The site on this transcription elongation factor, from a TACK group archaeon, posed a problem of mixed chemistry. Strands offered backbone hydrogen bonds among charged side chains, while neighbouring loops and a helix mingled hydrophobic, acidic and basic residues. An antibody Fv had to cover this surface without leaving its polar groups unsatisfied.

Target sequence: MCIVGRRRRKKIVKVYKPKIPKIFTCPVCGSKSLNITINRKDGNAYVKCANCKLEWSTNVKSYEETIDIYHKLFDEYIDRLE

Starting Fv: VH: EVKLLESGGGLVQPGGSQKLSCAASGFPVSSYTMSWVRQAPGKGLEWIGEIRVEGGATNYTPSLKDKFIISRDNAKNTLYLQMSKVRSEDTALYYCARGSALGLEYWGQGTTLTVSS VL: DIVMTQAAFSNPVTLGTSASISCRSSKSLFREGHATLLYWYLQKPGQSPQLLIYQVSRRLSGVPDRFSSSGSGTDFTLRISRVEAEDVGVYYCAQDSYTPLTFGGGTKLEIK

Backbone model:
Amino acid sequence: MCIVGRRRRKKIVKVYKPKIPKIFTCPVCGSKSLNITINRKDGNAYVKCANCKLEWSTNVKSYEETIDIYHKLFDEYIDRLE
Amino acid sequence: EVKLLESGGGLVQPGGSQKLSCAASGFPVSSYTMSWVRQAPGKGLEWIGEIRVEGGATNYTPSLKDKFIISRDNAKNTLYLQMSKVRSEDTALYYCARGSALGLEYWGQGTTLTVSS
Amino acid sequence: DIVMTQAAFSNPVTLGTSASISCRSSKSLFREGHATLLYWYLQKPGQSPQLLIYQVSRRLSGVPDRFSSSGSGTDFTLRISRVEAEDVGVYYCAQDSYTPLTFGGGTKLEIK
Repeated sequence: MCIVGRRRRKKIVKVYKPKIPKIFTCPVCGSKSLNITINRKDGNAYVKCANCKLEWSTNVKSYEETIDIYHKLFDEYIDRLE
Repeated sequence: EVKLLESGGGLVQPGGSQKLSCAASGFPVSSYTMSWVRQAPGKGLEWIGEIRVEGGATNYTPSLKDKFIISRDNAKNTLYLQMSKVRSEDTALYYCARGSALGLEYWGQGTTLTVSS
Repeated sequence: DIVMTQAAFSNPVTLGTSASISCRSSKSLFREGHATLLYWYLQKPGQSPQLLIYQVSRRLSGVPDRFSSSGSGTDFTLRISRVEAEDVGVYYCAQDSYTPLTFGGGTKLEIK
């Protein structure tokens, strides 16, 4: 595993995909409390708000990242709340 | 279009077991918290429990916990309520409902369980 | 378990006037850092329940603005202005701030 963050001087590093979930703003309650976790083994992404009851999952393609799941949340969940 | 259809009610003997089904269409049951709610004749609503999205964790009303098991079959897109040792007080209309951040937004029409005495 | 208390009947109302339905919880529904998960459902005669209000005061899309709700802590009120015949039914408050989710006993709205 090799190459991370080489900018000015080269270090020997393995290249890893970032796995750090980023906290997102919950579109329902407005708090910075939305967690998005991708499970590549089961092929699903999980969305959960720590402040309210928002909880959702969707299938994830191998190339999708948490920002892509955040956009799916709007297209497939938020925009369909009626 | 989101739809929920309960089935499996009918007449059962006291002490028996029964399994209710909730067929979902328009969404995957694996993507949402799903709940069972019942209503005895002429009475109010009683939440039985839920099955959550991640890990399939379940929560129950504590007094009902040992009587009911909530499960789902993602391939059949179906939610289940397994009941054991039924009594006359379990006579009710049983609803399934889909949860969201907004509450229980979608409800089925319910299926009636009648426990004979 | 949190007990949600409602009167079984509202005072009967004349069409076009206002109705008010109270709901009280046995424990404060406030939790620091969390939304207050207080809901109102309507069950019209012969129908499944329908969600009207979530998070104390937010109307579900499609619910008329003559429905409003307020409250905090233990005391919550649903107000219906300009009551219409279609508003007849049983109104349930519910909380999910603490597991298990609990409904009130329901308040039947009656027209004079």

All structures and binding changes described here were computed from modelled interfaces, and none was measured. Binder residues carry HC (heavy chain) or LC (light chain), target residues carry no prefix, and numbering runs sequentially along each chain.

In the starting model, CDR-H1 and CDR-H2 lay along the target strand from E55 to S57, where HC R52 formed a salt bridge with E55. CDR-H3 touched V28, L54, Y77 and L81. CDR-L1 hydrogen-bonded to N51, and LC D96 paired with K53.

HC S31M, HC L102I and HC E105W yielded a binder predicted to grip the target far less firmly than the starting design. HC S31 had hydrogen-bonded to the S57 backbone, HC L102 had rested on L81, and HC E105 had grazed L81 and E82. Methionine lacks the serine hydroxyl, but the variant could not be placed reliably, and no single cause could be assigned.

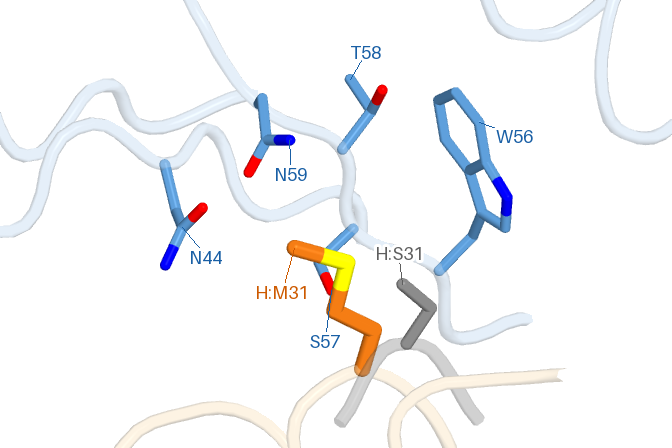
HC S31M is shown near W56, S57 and T58, with the old side chain gray, the new one orange and target residues blue. Dashes in these pictures mark polar contacts in a single prediction; only those that persist from model to model count as bonds in the text.

The combination of HC V53T, HC L102I and LC Q55M greatly impaired predicted binding. HC V53, in CDR-H2, had packed against Y46, E55, W56 and S57, whereas LC Q55 only brushed V28, C29 and C52. Threonine may have been too polar for the valine's seat, although no dependable pose emerged to support this.

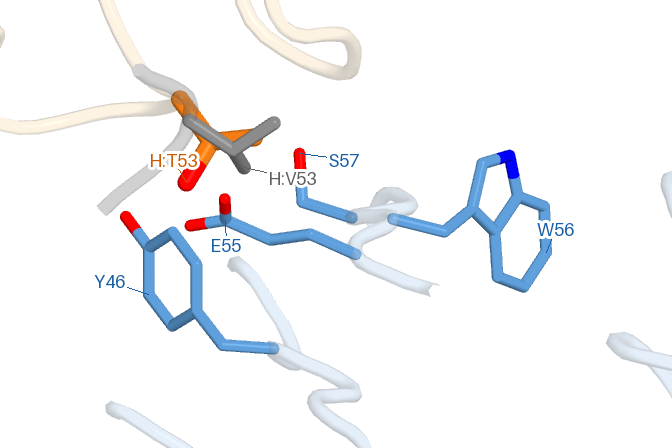
HC V53T is shown by Y46, E55, W56 and S57, with the variant laid onto the earlier pose.

Benchmarked against the starting design, the variant with HC S31A and LC L60Y ranked far lower for predicted binding. Its placement was also uncertain. Alanine removed the hydroxyl available to the S57 backbone, while tyrosine enlarged a CDR-L2 residue that had scarcely reached E82. Both replacements of HC S31 had now accompanied losses, suggesting a role for the hydroxyl without isolating it.

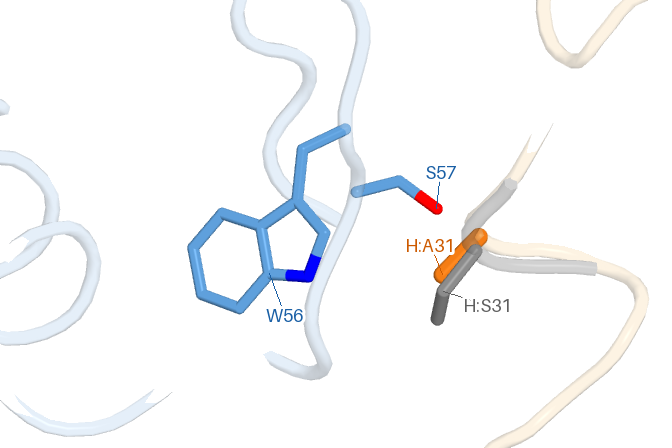
HC S31A is shown by W56 and S57, with the variant laid onto the earlier pose.

HC E54D with LC S61K gave a binder expected to hold the target far more firmly than the starting design. In CDR-L2, serine had touched E82; lysine packed along D79 and R80 and made a backbone-to-backbone hydrogen bond with R80. A long, positive side chain plausibly suited this largely acidic end of the target. The shorter aspartate gave up packing on Y46 and a hydrogen bond to E55, while HC Y32 moved from Y77 to bond with E76. The contacts pointed to the lysine, though neither substitution was tested alone. Both were carried forward.

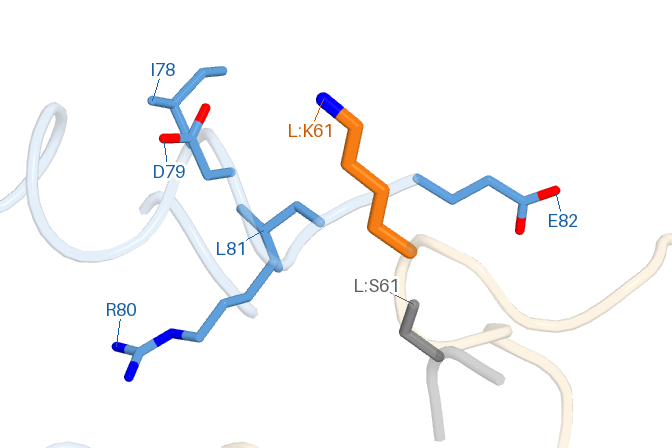
LC S61K is shown beside D79, R80, L81 and E82.

HC L102A, at the tip of CDR-H3, weakened predicted binding relative to the new best design. Leucine now spanned V28, Y77, R80 and L81, but alanine reached only L81, and HC Y32 lost its bond to E76. A methyl group was probably too small to cover this mostly hydrophobic patch.

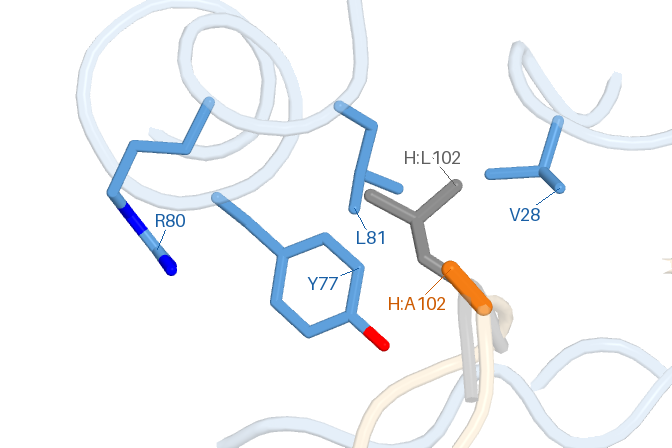
HC L102A is shown among V28, Y77, R80 and L81.

Against the best design so far, HC A101R with LC K61L ranked far lower for modelled binding. HC A101 had fitted against V28 and L54, an unpromising place for a large cation, and leucine removed the charge beside D79. Either could have been responsible, since the complex had no trustworthy arrangement.

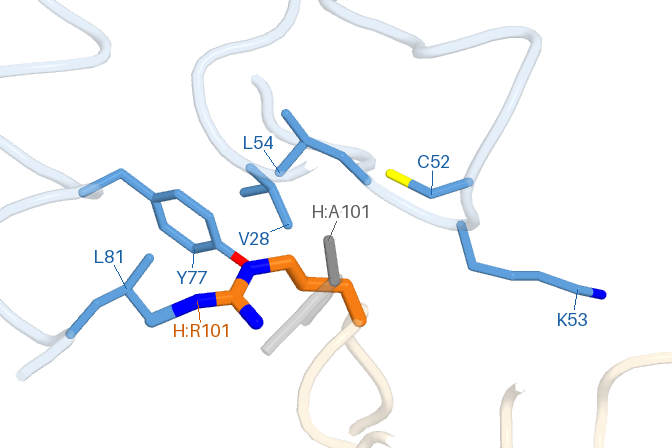
HC A101R is shown near V28, C52, K53, L54, Y77 and L81.

HC Y106M produced a binder with a much weaker predicted grip than the best design so far. Tyrosine had packed on R80, whereas methionine kept no stable contact. The pose shifted and HC Y32 lost E76. The ring may have supported the base of CDR-H3 as well as touching the target.

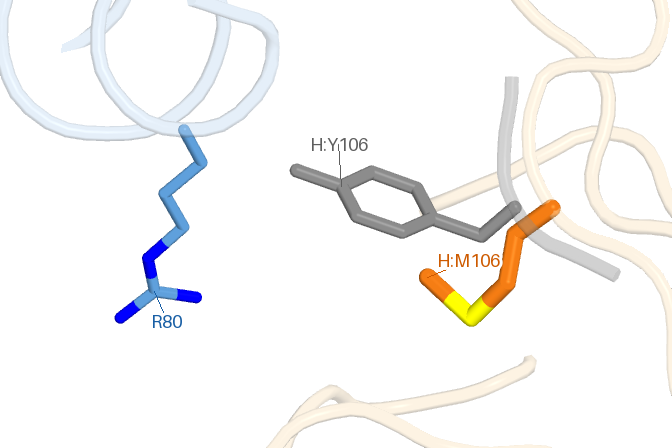
HC Y106M is shown next to R80.

HC S100D, also in CDR-H3, improved predicted binding over the best design so far. Serine had simply packed on Y77. Aspartate kept that contact, hydrogen-bonded to Y77 and formed a salt bridge with R80. Pairing the arginine apparently outweighed the loss of packing on it by HC E105 and HC Y106, and the substitution was retained.

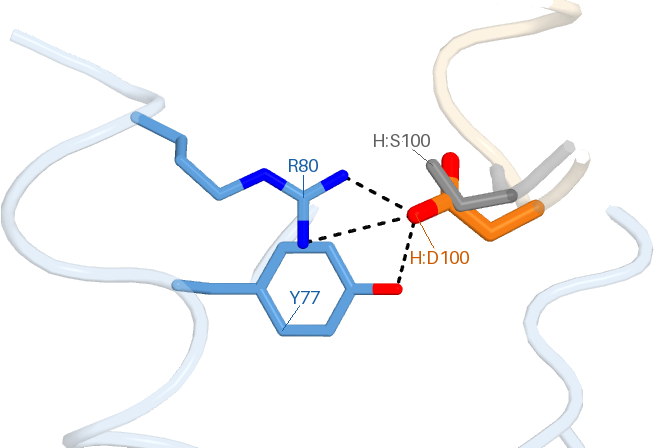
HC S100D is shown with Y77 and R80.

Compared with that design, the HC D54I variant ranked about equally for predicted binding. In the current model, aspartate touched Y46 but sat near the like-charged E55. Isoleucine removed that repulsion, packed on both and made a backbone hydrogen bond to E55. The loss of the HC T33 bond to E55 and of HC V53 packing on Y46 may have offset these gains. It was not kept at this stage.

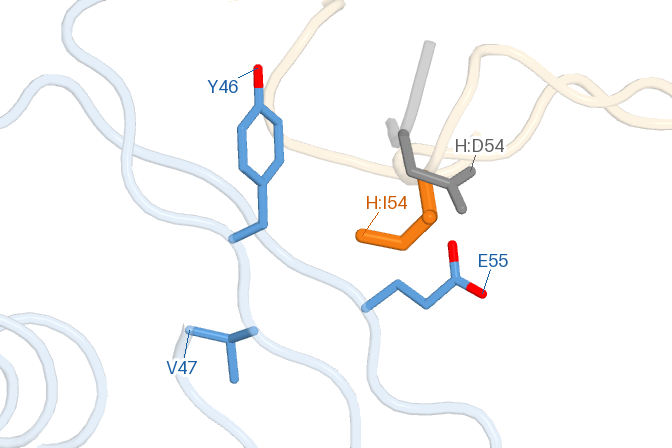
HC D54I is shown beside Y46, V47 and E55.

HC D54G with HC E105L yielded a binder expected to grip about as firmly as the best design so far. Glycine made no lasting contact, and leucine exchanged a salt bridge with R80 for packing. HC D100 also lost its bridge to R80, but HC Y32 gained a bond to W56 and CDR-L2 reached V28 and C29. The changes seemed to balance, and neither substitution was adopted.

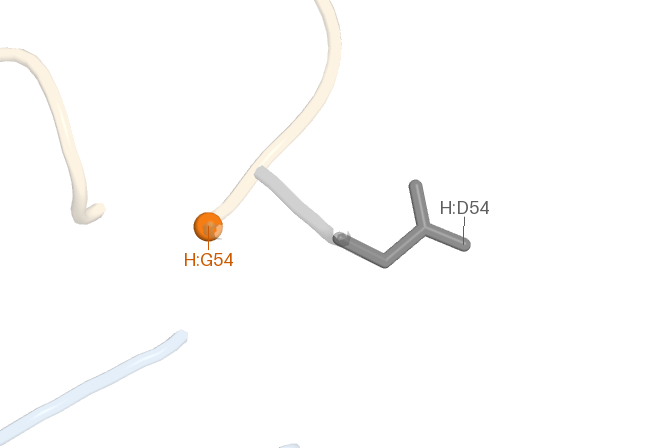
HC D54G is shown with the old binder laid onto the new pose and no target residue close enough to draw.

HC V53I impaired predicted binding relative to the best design so far. Isoleucine still packed on Y46, E55 and W56 but lost S57, and new contacts elsewhere with W56, C52 and C29 did not compensate. The fit against the strand was perhaps too close for an extra carbon.

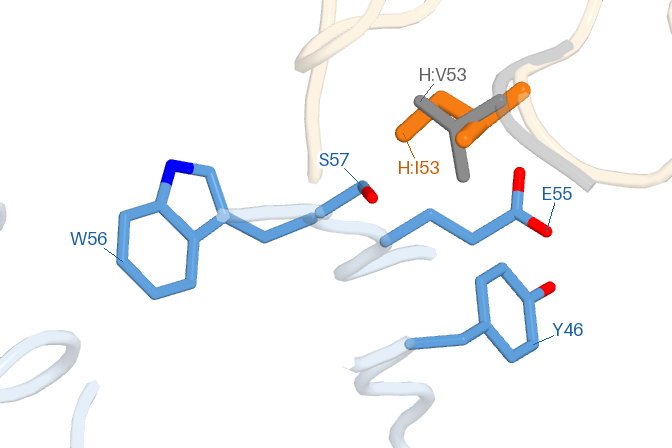
HC V53I is shown against Y46, E55, W56 and S57.

Benchmarked against the best design so far, the variant with HC D54I, HC E105D and LC A35V ranked higher for predicted binding. Isoleucine replaced the repulsion near E55 with packing on Y46, K48 and E55 and a backbone hydrogen bond. Aspartate preserved the salt bridge to R80. In CDR-L1, valine kept alanine's hydrogen bonds to N51 and extended its packing from N51 and C52 to C29. Because HC D54I alone had been neutral, the gain probably required at least one of its companions. All three were carried forward.

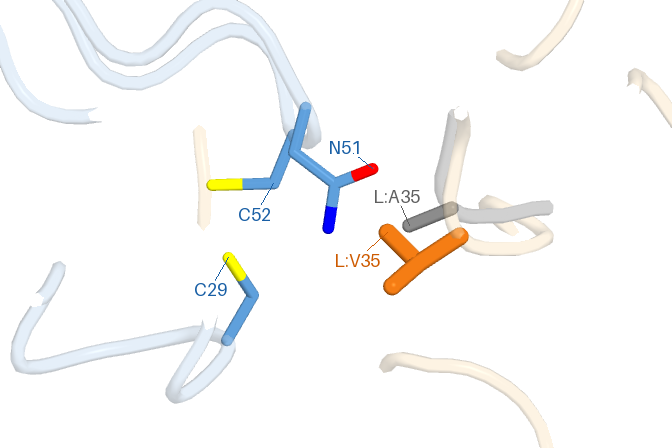
LC A35V is shown with C29, N51 and C52.

LC V35I gave a binder predicted to hold about as firmly as this new best design. The bonds to N51 and packing on N51 and C52 survived, but contact with C29 did not. Extra bulk offered no evident benefit, and valine stayed.

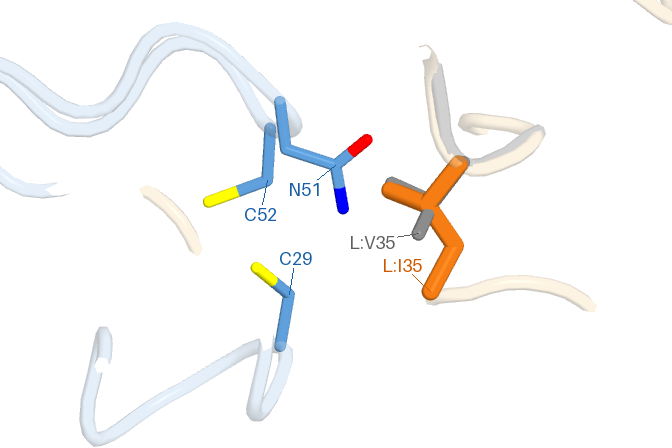
LC V35I is shown beside C29, N51 and C52.

Together, HC R52Y, LC L37I and LC K61N sharply reduced predicted binding relative to the best design so far. Tyrosine forfeited the salt bridge and hardly reached E55, while isoleucine kept K53 but lost C52. LC D96 and LC T99 also lost hydrogen bonds to K53. Asparagine retained the lysine's contacts and added a bond to the D79 backbone, so the other two substitutions were the likelier causes, although the lost positive charge could have contributed.

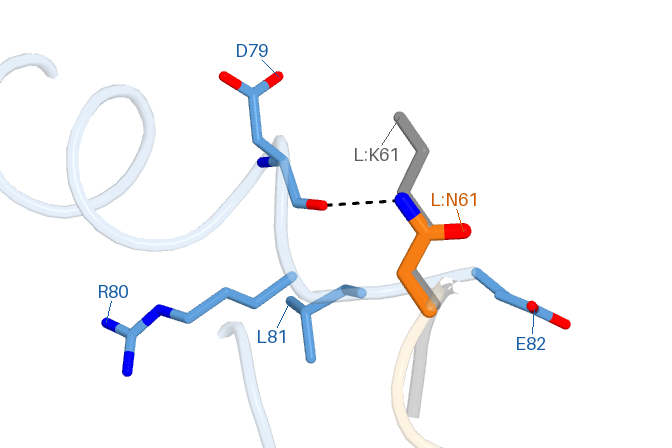
LC K61N is shown along D79, R80, L81 and E82.

Set against the best design so far, HC D100S with HC L102I and LC K61P ranked far lower for computed binding. Serine packed on Y77, which the aspartate by now only skimmed. Isoleucine kept V28 but traded Y77 and R80 for L81. Proline, which lacks a backbone NH, lost the bond to R80 and touched only E82, and HC Y32 left E76. The hold on the helix appeared to loosen at several points at once.

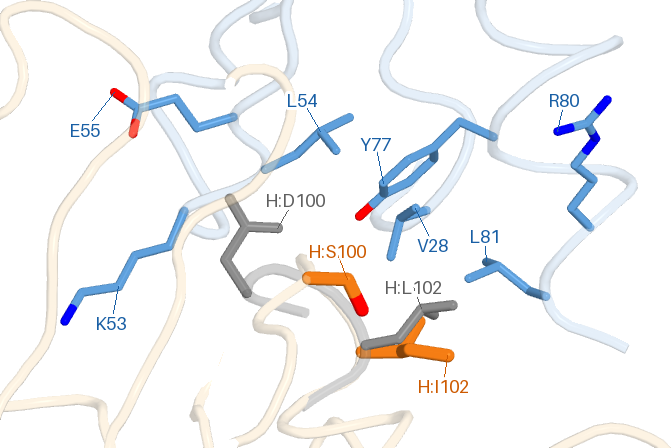
HC L102I and HC D100S are shown near V28, L54, Y77, R80 and L81.

HC V53W with LC L37D yielded a binder whose predicted grip was far weaker than that of the best design so far. Tryptophan hydrogen-bonded to E55 but lost W56, and the bonds from HC S30 and HC S31 to S57 disappeared, as though the indole had pushed CDR-H1 off the strand. Aspartate touched K53 without forming a salt bridge and gave up C52. The two effects could not be separated.

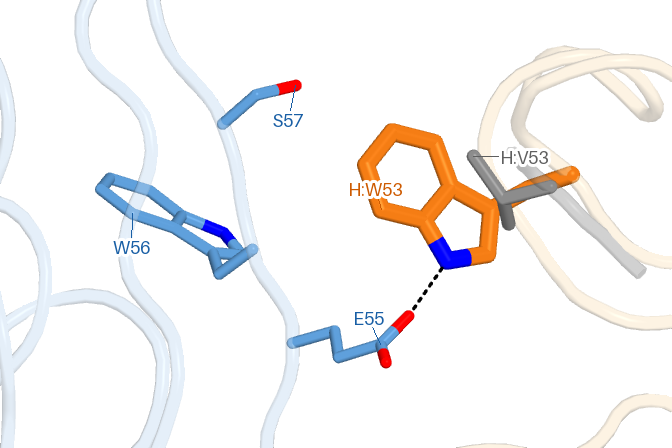
HC V53W is shown by E55, W56 and S57, with the old binder laid onto the new pose.

The best design overall therefore carried HC E54I, HC S100D, HC E105D, LC A35V and LC S61K. It was predicted to bind far better than the start, with a confidently modelled interface.

Final Fv: VH: EVKLLESGGGLVQPGGSQKLSCAASGFPVSSYTMSWVRQAPGKGLEWIGEIRVIGGATNYTPSLKDKFIISRDNAKNTLYLQMSKVRSEDTALYYCARGDALGLDYWGQGTTLTVSS VL: DIVMTQAAFSNPVTLGTSASISCRSSKSLFREGHVTLLYWYLQKPGQSPQLLIYQVSRRLKGVPDRFSSSGSGTDFTLRISRVEAEDVGVYYCAQDSYTPLTFGGGTKLEIK

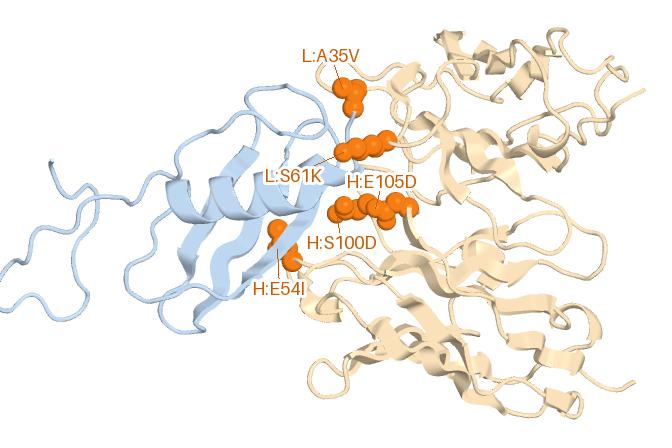
The final complex is shown with the target pale blue, the binder pale orange and side chains differing from the start as orange spheres.

The predictions favored a binder that held the strand, the cysteine-bearing loops and the helix together. Along the strand, they favored serine at HC 31 bonding to S57, arginine at HC 52 pairing with E55 and a compact valine at HC 53, while HC 54 was comparatively tolerant. The hydrophobic patch around V28 suited alanine at HC 101 and leucine at HC 102. Around C52 and K53, the preferred residues were valine or isoleucine at LC 35 and leucine at LC 37, with LC D96 supplying the counter-charge. At the helix, the models favored tyrosine at HC 32 and HC 106, acidic CDR-H3 residues near R80, and lysine at LC 61 with its backbone free to bond.

The clearest changes to avoid, each predicted to weaken binding on its own, were enlarging HC V53, truncating HC L102 and replacing the ring of HC Y106. Substitutions at HC S31, HC R52, HC A101, LC L37 and LC K61, along with HC L102I, were also disfavored, but only in combinations, so their individual costs remained uncertain.